# Side-chain replacements in a nanobody modelled against a ParE-like toxin

The starting design was a 116-residue nanobody (VHH) that lay across the strands and adjoining helices of its target, a bacterial ParE-like toxin domain-containing protein. The structures were predicted, and every effect on binding described here was calculated rather than measured.

Target sequence: MICGQAGVAIYKASHTFWACYRKLPRNIQQLADKKFELLKQNPRHPSLRLKKTGSHWAARINRDYRALAIEDGDMLIWVWIGKHDEYTRRLG

Starting nanobody: EVQLVESGGGQVETGGSLRLSCQASGSTFNIFLMAWFRQRPGKEREFVATILPEDGLTTYGSSVKGRFTISRDNAKSTVYLQMNSLKPEDTAVYYCYALQGGRHSWGQGTQVTVSS

Modelled complex:
Amino acid sequence: MICGQAGVAIYKASHTFWACYRKLPRNIQQLADKKFELLKQNPRHPSLRLKKTGSHWAARINRDYRALAIEDGDMLIWVWIGKHDEYTRRLG
Amino acid sequence: EVQLVESGGGQVETGGSLRLSCQASGSTFNIFLMAWFRQRPGKEREFVATILPEDGLTTYGSSVKGRFTISRDNAKSTVYLQMNSLKPEDTAVYYCYALQGGRHSWGQGTQVTVSS
């Protein structure tokens, strides 16, 4: 759920995002396409689990995959998509 | 817990250049993403540039595209922001930002002042 907001964010996918997207399995690419269509229609849809942390947002593609965006004014710039474990890996 | 220290800020005339550095220290393993943000007087913090760790891919905010370049030195755990063709509108406190383990860290900022 998008915390505290009722509006629809304007967004774009950067060349950085597409470079990551092209590395994904085909089935994950297709699922990402469906999730981004859903984002355009209803960014508050529960399956997106759109969450802000610091100055970035994460959206759920499925259990194993996430997409990340950075805020730039009113816009979300999507900059990465990939495995959840890569995004959350920690040493300590 | 990564610690971020910015340096390289200062005063410069319109059209000039500055290079900012952000050095990460402490637990720097698995830093996923580093970025620069800025806060101009009277405005909210805004995105400037980001760099992905493995392929060095970069993304820029619309107001700085074509003038600023982000780069990274993995051996020094340092990210740089080369700022060219500076304008008075670039006057701001510049902050380094890191994402690690699903958590974020900010530096304390460095002031850049561009005089007309």
């Amino acid at each position: 759920m998008i915390c505290g907001q009722a509006g629809v964010a304007i967004y774009k996918a950067s060349h950085t995002f597409w470079a990551c997207y092209r590395k994904l399995p085909r089935n994950i690419q297709q699922l990402a396409d469906k999730k981004f269509e859903l984002l355009k229609q209803n960014p508050r849809h529960p399956s997106l689990r759109l969450k802000k942390t610091g100055s970035h947002w994460a959206a759920r593609i499925n259990r194993d995959y996430r997409a990340l965006a950075i805020e730039d004014g009113d816009m979300l710039i999507w900059v990465w998509i990939g495995k959840h474990d890569e995004y959350t890996r920690r040493l300590g | 817990e990564v610690q971020l220290v910015e340096s390289g800020g200062g005063q410069v005339e319109t059209g000039g250049s500055l290079r900012l550095s952000c050095q990460a220290s402490g637990s720097t393993f698995n830093i996923f993403l580093m970025a620069w943000f800025r806060q101009r007087p009277g405005k909210e913090r805004e995105f400037v540039a980001t760099i992905l760790p493995e392929d060095g891919l970069t993304t820029y905010g619309s107001s700085v595209k074509g003038r600023f370049t982000i780069s990274r030195d993995n051996a020094k755990s340092t990210v740089y922001l080369q700022m060219n063709s500076l304008k008075p509108e670039d006057t701001a406190v510049y902050y380094c930002y890191a994402l690690q383990g699903g958590r974020h860290s900010w530096g304390q900022g460095t002031q850049v002042t561009v005089s007309s």

Numbering is sequential along each chain, and residues belong to the nanobody unless assigned to the target. In CDR1, Phe32 sat among target Leu68, Trp80, Glu86 and Tyr87. CDR2 met a helix around target Thr16, with Asp55 forming a salt bridge to target Lys23. CDR3 reached target His56 and Tyr87, while framework Phe37 and Phe47 covered target Ile70.

## 1. Leu52 to Asn and Leu99 to Thr

Leu52 in CDR2 rested against target Thr16 and Trp80, and Leu99 in CDR3 against target His56 and Tyr87. With both replaced, the modelled interface deteriorated sharply, and the starting design was kept. No reliable pose emerged. Smaller, polar side chains may have covered these aromatic surfaces poorly, although either replacement could have been responsible.

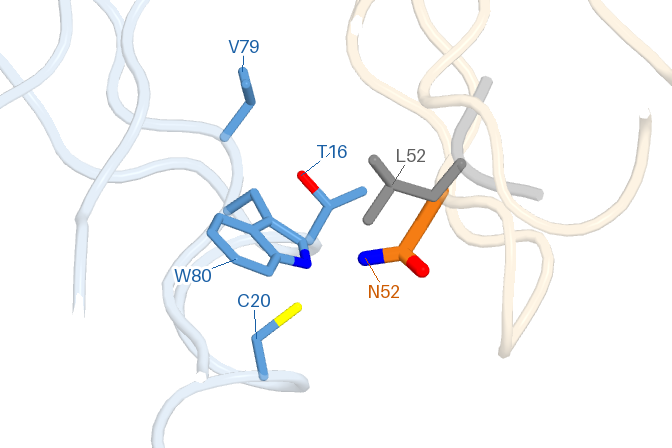
Leu52 to Asn near target Thr16, Cys20, Val79 and Trp80, with the old side chain in gray, the new one in orange and target residues in blue. The close-ups each come from a single predicted structure, whose polar contacts are dashed; a bond that most other predictions lack is treated as absent in the text.

## 2. Ser27 to Arg

Ser27 in CDR1 had no consistent contact with the target. The replacement strengthened the modelled interaction, making this variant the best design so far. Arg27 only grazed target Leu91, which does little to explain the gain.

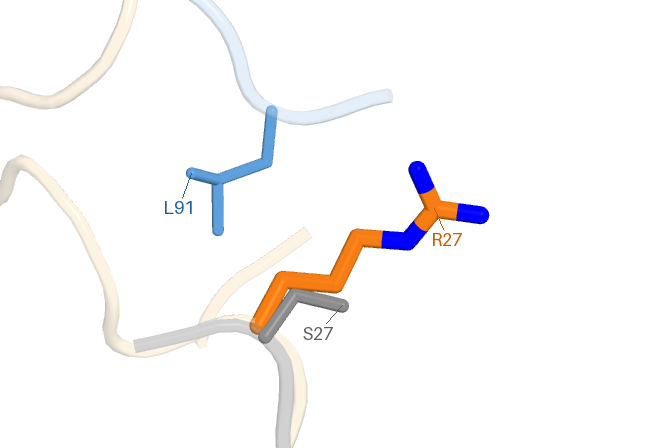
Ser27 to Arg beside target Leu91.

## 3. Phe32 to Ile, Leu33 to Ala and Tyr97 to Trp

Phe32 occupied the patch around target Trp80, and Leu33 now just brushed target Val79. Tyr97 in CDR3 hydrogen-bonded to target His56 and the backbone of target Ser55. The modelled interface deteriorated, so Ser27 to Arg remained the only retained replacement. Ile32 kept target Trp80 and Tyr87 but lost Leu68 and Glu86, and Ala33 made no lasting contact. Trp97 bonded to target Ser55 but no longer to His56. Any of these losses could have contributed.

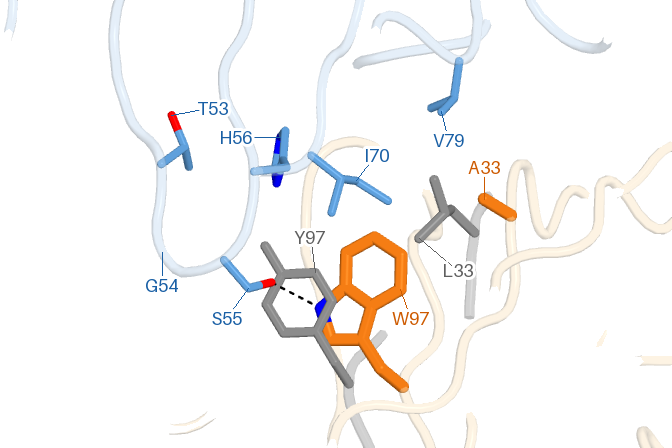
Tyr97 to Trp and Leu33 to Ala, with target Ser55, His56, Ile70 and Val79.

## 4. Phe29 to Tyr, Phe32 to Met and Gly102 to Ile

Phe29 in CDR1 leaned on target Leu91, Phe32 lay by target Trp80, and Gly102 in CDR3 shared a backbone hydrogen bond with target Tyr87. The modelled interaction became much weaker, and the variant was dropped. Tyr29 hydrogen-bonded to target Arg90, while Met32 reached only target Trp80 and Tyr87. Ile102 touched target Tyr87 without the backbone bond, perhaps because a branched residue could not follow glycine's conformation.

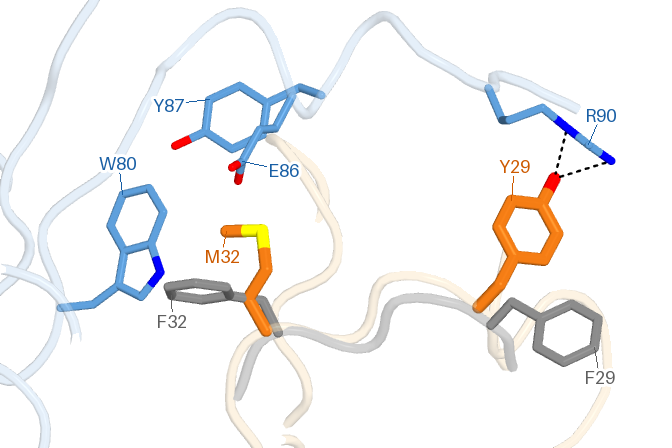
Phe32 to Met and Phe29 to Tyr near target Trp80, Glu86, Tyr87 and Arg90, with the old binder laid onto the new pose.

## 5. Phe29 to Val, Leu52 to Val and Thr59 to His

Phe29 contacted target Leu91, and Leu52 contacted target Thr16 and Trp80. Thr59 in CDR2 hydrogen-bonded to target Thr16 and nestled against target Val79. A large deterioration of the modelled interface ruled this variant out. The nanobody could not be placed with confidence. Shortened hydrophobic side chains or crowding by histidine were plausible causes.

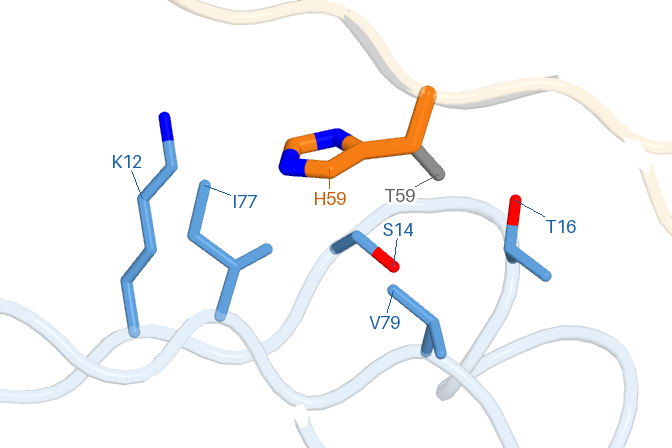
Thr59 to His near target Ser14, Thr16 and Val79, with the variant laid onto the earlier pose.

## 6. Thr59 to Ser

Thr59, between target Thr16 and Val79, was next replaced alone. The modelled interaction weakened greatly, and threonine stayed. No dependable pose was found. Serine keeps the hydroxyl but lacks the methyl group, suggesting that the methyl filled space against the target or oriented the hydrogen bond.

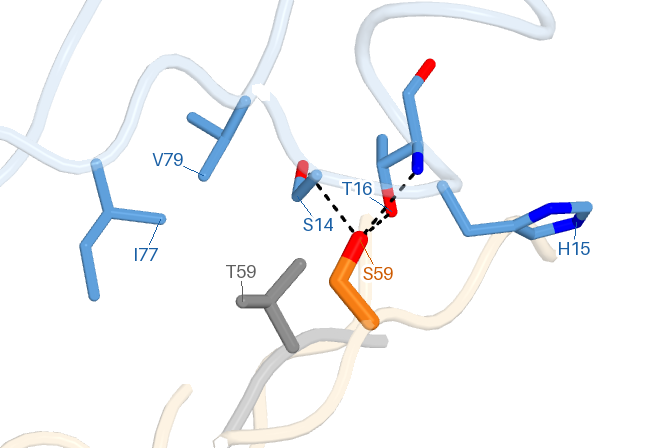
Thr59 to Ser, with target Ser14, Thr16, Ile77 and Val79.

## 7. Arg27 to Ile and Thr50 to Ala

Arg27 skimmed target Leu91, and Thr50 in CDR2 lightly touched target Val79. The modelled interface deteriorated markedly, and neither replacement was retained. Ile27 had no stable contact, and Ala50 only brushed target Ile70. Phe29 also lost target Leu91, and Phe32 lost target Leu68 and Trp80, so the cost may have come indirectly through CDR1.

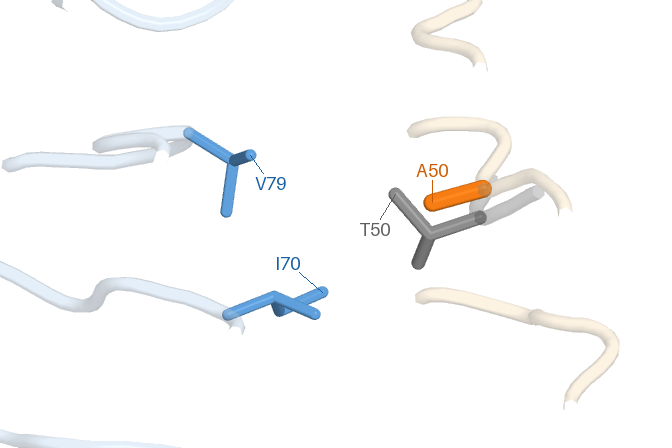
Thr50 to Ala beside target Ile70 and Val79.

## 8. Leu33 to Tyr and Thr58 to Tyr

Leu33 made marginal contact with target Val79, while Thr58 in CDR2 formed a backbone hydrogen bond to target Thr16. The modelled interaction was far weaker, leaving the best design so far unchanged. Tyr33 pressed against target Val79, but Tyr58 lost the bond and the pose shifted. Phe47 left target Asp72 and Ile77. The added bulk may have displaced the nanobody.

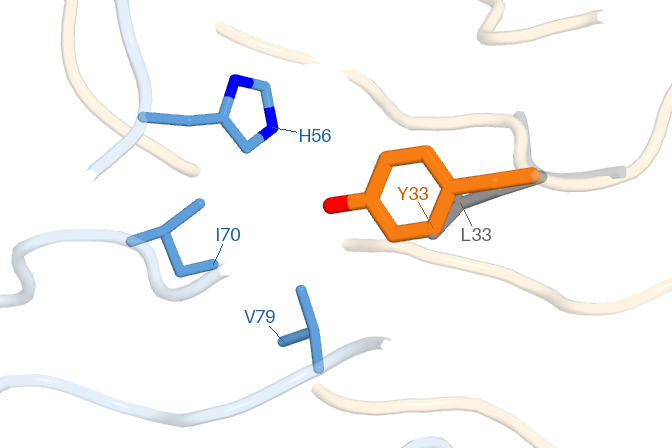
Leu33 to Tyr near target His56, Ile70 and Val79, with the old binder laid onto the new pose.

## 9. Thr50 to Ser, Leu57 to Ile and Thr59 to Val

In CDR2, Thr50 grazed target Val79, Leu57 lay against target Thr16, and Thr59 engaged both. These conservative replacements made the modelled interface deteriorate severely and were discarded. The pose was uncertain. Valine resembles threonine but lacks its hydroxyl, so the missing hydrogen bond was a possible cause, though not an isolated one.

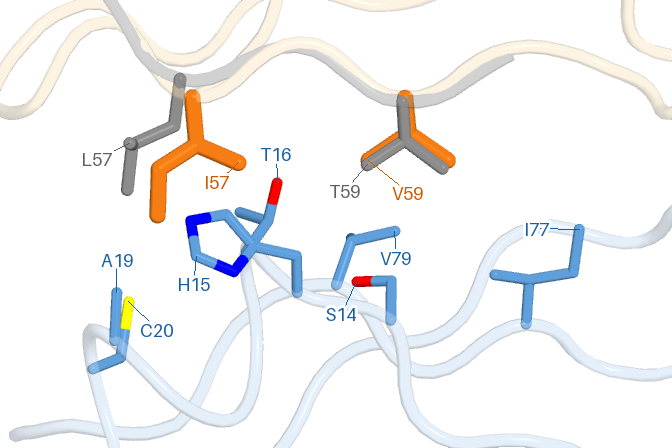
Thr59 to Val and Leu57 to Ile near target Ser14, Thr16 and Val79, with the variant laid onto the earlier pose.

## 10. Phe29 to His, Tyr97 to Phe and Arg103 to Lys

Phe29 touched target Leu91, Tyr97 bonded to target Ser55 and His56, and Arg103 in CDR3 sat near the like-charged target Arg90. The modelled interaction got weaker, and the variant was set aside. His29 scarcely reached target Leu91, and Phe97 stayed against target Ser55 without hydrogen bonds. Lys103 made no regular contact, but any relief of repulsion was apparently outweighed.

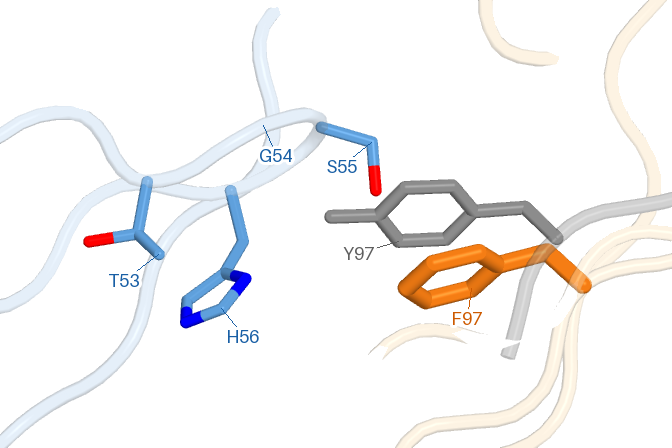
Tyr97 to Phe, with target Thr53, Gly54, Ser55 and His56.

## 11. Phe32 to Val

Phe32 spanned target Leu68, Trp80, Glu86 and Tyr87. With valine there, the modelled interface deteriorated, so phenylalanine was kept. Val32 reached only target Trp80, the pose shifted, and Phe29 lost target Leu91. In this background, the larger ring probably helped seat CDR1.

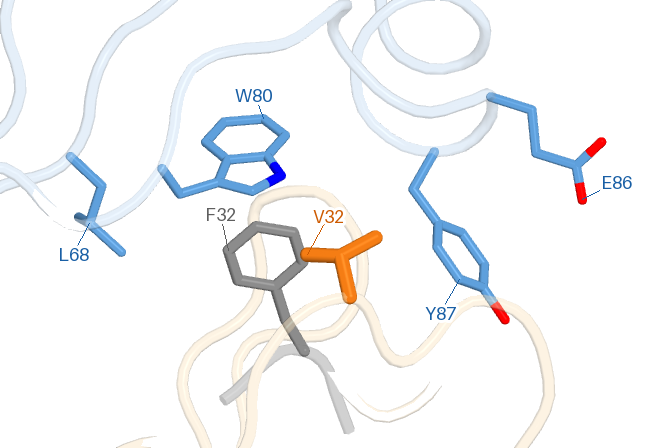
Phe32 to Val among target Leu68, Trp80, Glu86 and Tyr87.

## 12. Thr28 to Met, Phe32 to Ser and Gly101 to His

Thr28 in CDR1 had no persistent contact, Phe32 adjoined target Trp80, and Gly101 in CDR3 shared a backbone hydrogen bond with target Arg89. This combination greatly weakened the modelled interaction and was not carried forward. No convincing pose resulted. Serine may have left the aromatic patch uncovered, or histidine may have crowded CDR3.

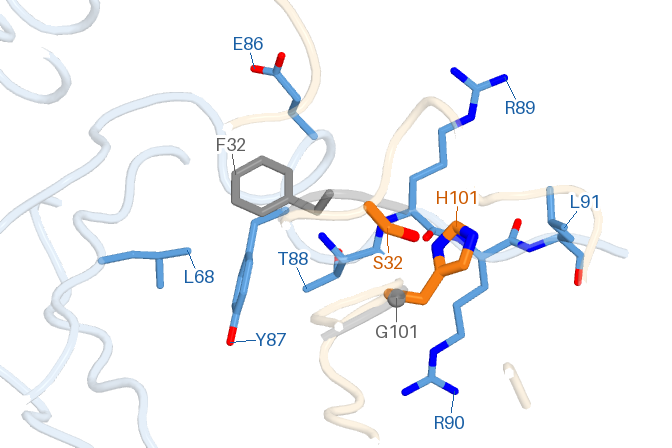
Gly101 to His and Phe32 to Ser near target Leu68, Tyr87 and Arg89, with the variant laid onto the earlier pose.

## 13. Leu57 to Phe

Leu57 rested on the helix at target Thr16. Its replacement alone caused a steep deterioration of the modelled interface, and leucine remained. The nanobody had no well-defined placement. Together with variant 9, this suggested that the site needed leucine's shape as well as its hydrophobicity.

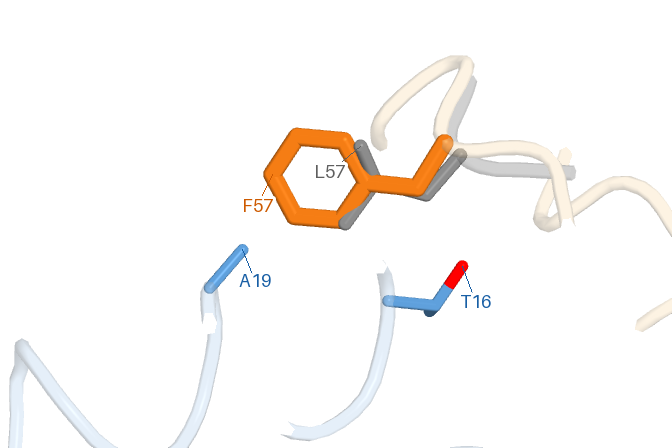
Leu57 to Phe beside target Thr16 and Ala19.

## 14. Phe32 to Tyr

This replacement added a hydroxyl to the ring lying among target Leu68, Trp80, Glu86 and Tyr87. The modelled interaction became weaker, and variant 2 remained the best design so far. Tyr32 held no consistent contact, the pose moved, and Gly102 lost its bond to target Tyr87. The site may have lacked room for the hydroxyl.

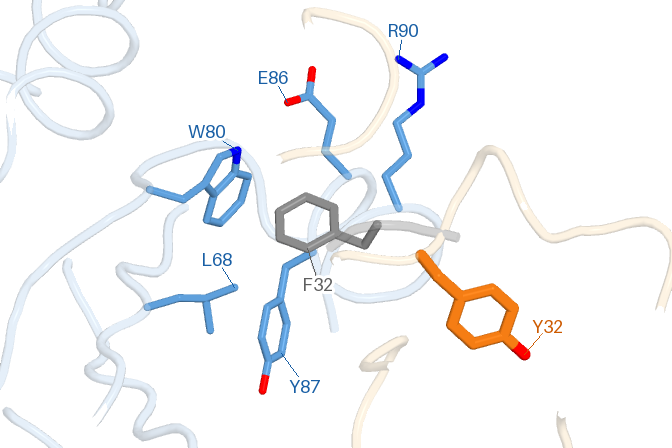
Phe32 to Tyr, with target Leu68, Trp80, Glu86, Tyr87 and Arg90.

## 15. Thr58 to Ala and His104 to Glu

Thr58 bonded through its backbone to target Thr16, and His104 in CDR3 lay against target Thr53 and Gly54. The modelled interface improved, and both replacements joined Arg27 in the best design so far. Ala58 only skimmed target His15 and Thr16. Glu104 fitted along target Gly54 to His56, hydrogen-bonding to the backbone of target Ser55 and His56 and to that histidine's side chain.

Elsewhere, Thr59 gained a bond to target Ser14 and framework Ser62 bonded to target Asp72, while Tyr97 released target Ser55. A carboxylate suits exposed backbone amides, making Glu104 a plausible source of the gain, but neither replacement was tested alone.

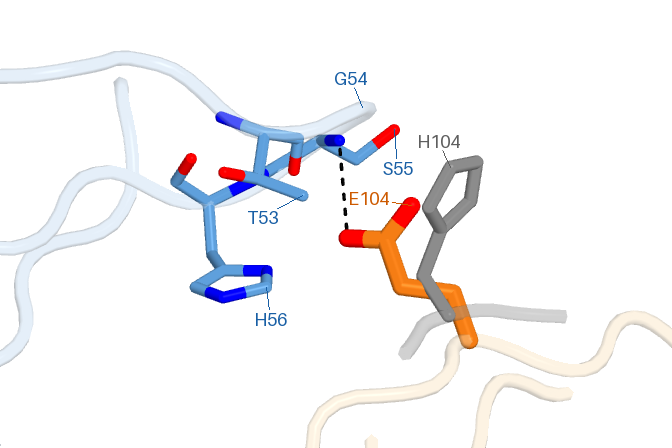
His104 to Glu beside target Thr53, Gly54, Ser55 and His56.

## 16. Phe29 to Thr, Asn30 to Arg and Phe32 to Val

In CDR1, Phe29 and Asn30 touched target Leu91, Asn30 also bonded to the backbone of target Arg89, and Phe32 filled its patch by target Trp80. The modelled interaction got stronger, and this variant became the best design so far. Thr29 and Arg30 made no sustained contacts, and Val32 met only target Trp80. Arg103 no longer approached target Arg90, possibly easing repulsion, but the contacts otherwise left the gain unexplained. Given variant 11, the effect of valine apparently depended on the other replacements present.

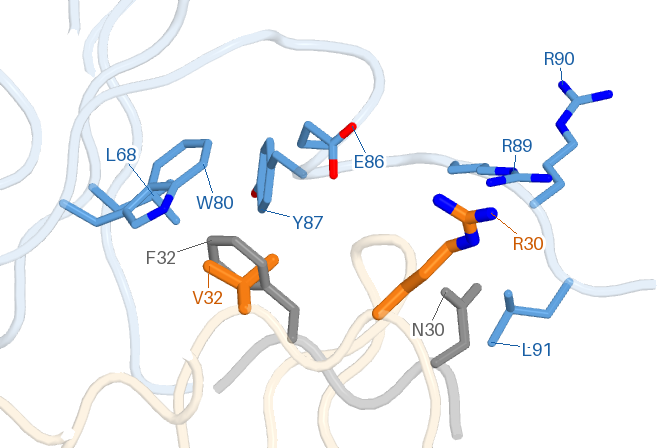
Phe32 to Val and Asn30 to Arg, with target Trp80, Tyr87, Arg89 and Leu91.

## 17. Arg30 to Lys, Val32 to Gly and Tyr97 to Phe

Arg30 had no stable partner, Val32 contacted target Trp80, and Tyr97 hydrogen-bonded to target His56. The modelled interface deteriorated substantially, so variant 16 was kept. Lys30 and Phe97 made no lasting contacts, Gly32 hardly reached target Trp80, and Leu99 lost target Tyr87. Removing both hydrophobic cover and a hydrogen bond probably loosened the fit.

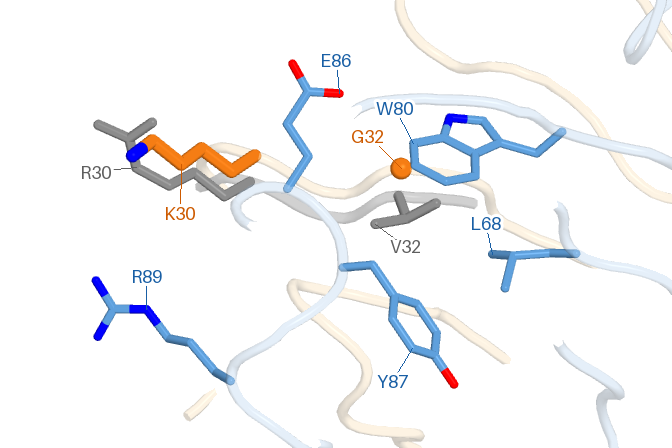
Val32 to Gly and Arg30 to Lys near target Trp80, Tyr87 and Arg89.

## 18. Leu33 to Ile and Gly101 to Val

Leu33 brushed target Val79, and Gly101 lightly touched target Tyr87, Thr88 and Arg89. A much weaker modelled interaction followed, and neither replacement was adopted. Ile33 met target Val79 and Trp80, while Val101 lay against target Arg66, Trp80 and His84. Leu99 traded target Tyr87 for Leu68, suggesting that the new contacts came with an unfavorable rearrangement of CDR3.

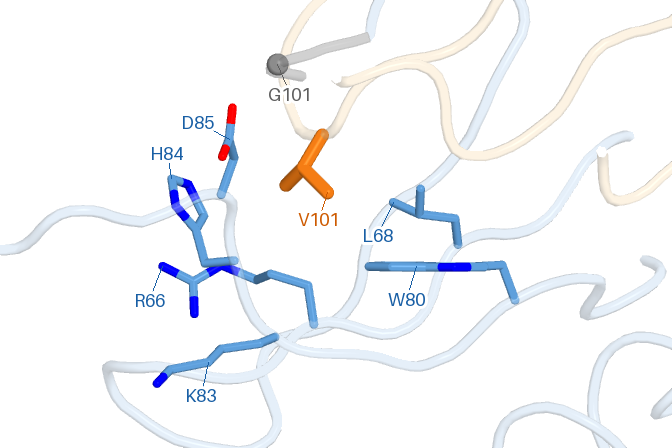
Gly101 to Val near target Arg66, Trp80 and His84, with the old binder laid onto the new pose.

## The overall best design

Variant 16 was the best overall, with a confidently predicted interface and a much stronger modelled interaction than the starting design. It carried Ser27 to Arg, Phe29 to Thr, Asn30 to Arg, Phe32 to Val, Thr58 to Ala and His104 to Glu.

Final sequence: EVQLVESGGGQVETGGSLRLSCQASGRTTRIVLMAWFRQRPGKEREFVATILPEDGLATYGSSVKGRFTISRDNAKSTVYLQMNSLKPEDTAVYYCYALQGGRESWGQGTQVTVSS

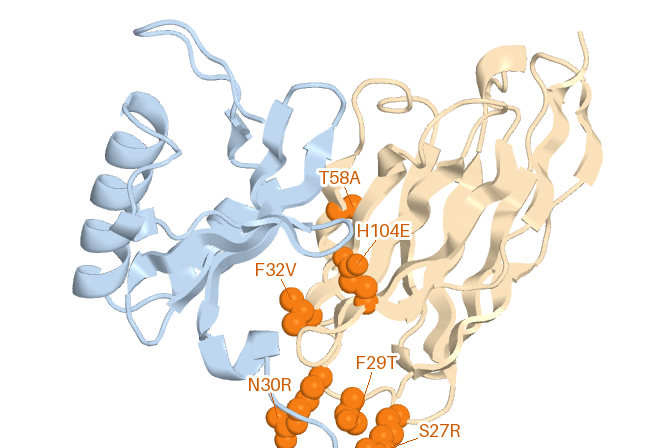
The final complex, with the target in pale blue, the binder in pale orange and side chains differing from the start as orange spheres.

## What the predictions favor for this target

The predictions favored a closely fitted CDR2. Thr59 offered a hydroxyl to target Ser14 and Thr16 and nonpolar surface to target Val79. Leucines at 52 and 57 lay along the helix, and Asp55 paired with target Lys23. Framework Phe37 and Phe47, which were never varied, covered target Ile70.

In CDR3, the favored arrangement placed hydrogen-bonding Glu104 and Tyr97 at the target's Gly54 to His56 segment, with Leu99 against target His56 and Tyr87. Position 32 suited a nonpolar side chain against target Trp80, either phenylalanine or, in the final background, valine.

The predictions argued most directly against Ser59, Phe57 and Tyr32, each tested alone. Replacing Leu33, Leu52, Tyr97, Gly101 or Gly102 also accompanied weaker modelled binding, though always alongside other replacements. Additional contacts were no guarantee of a predicted gain when they disturbed those already in place.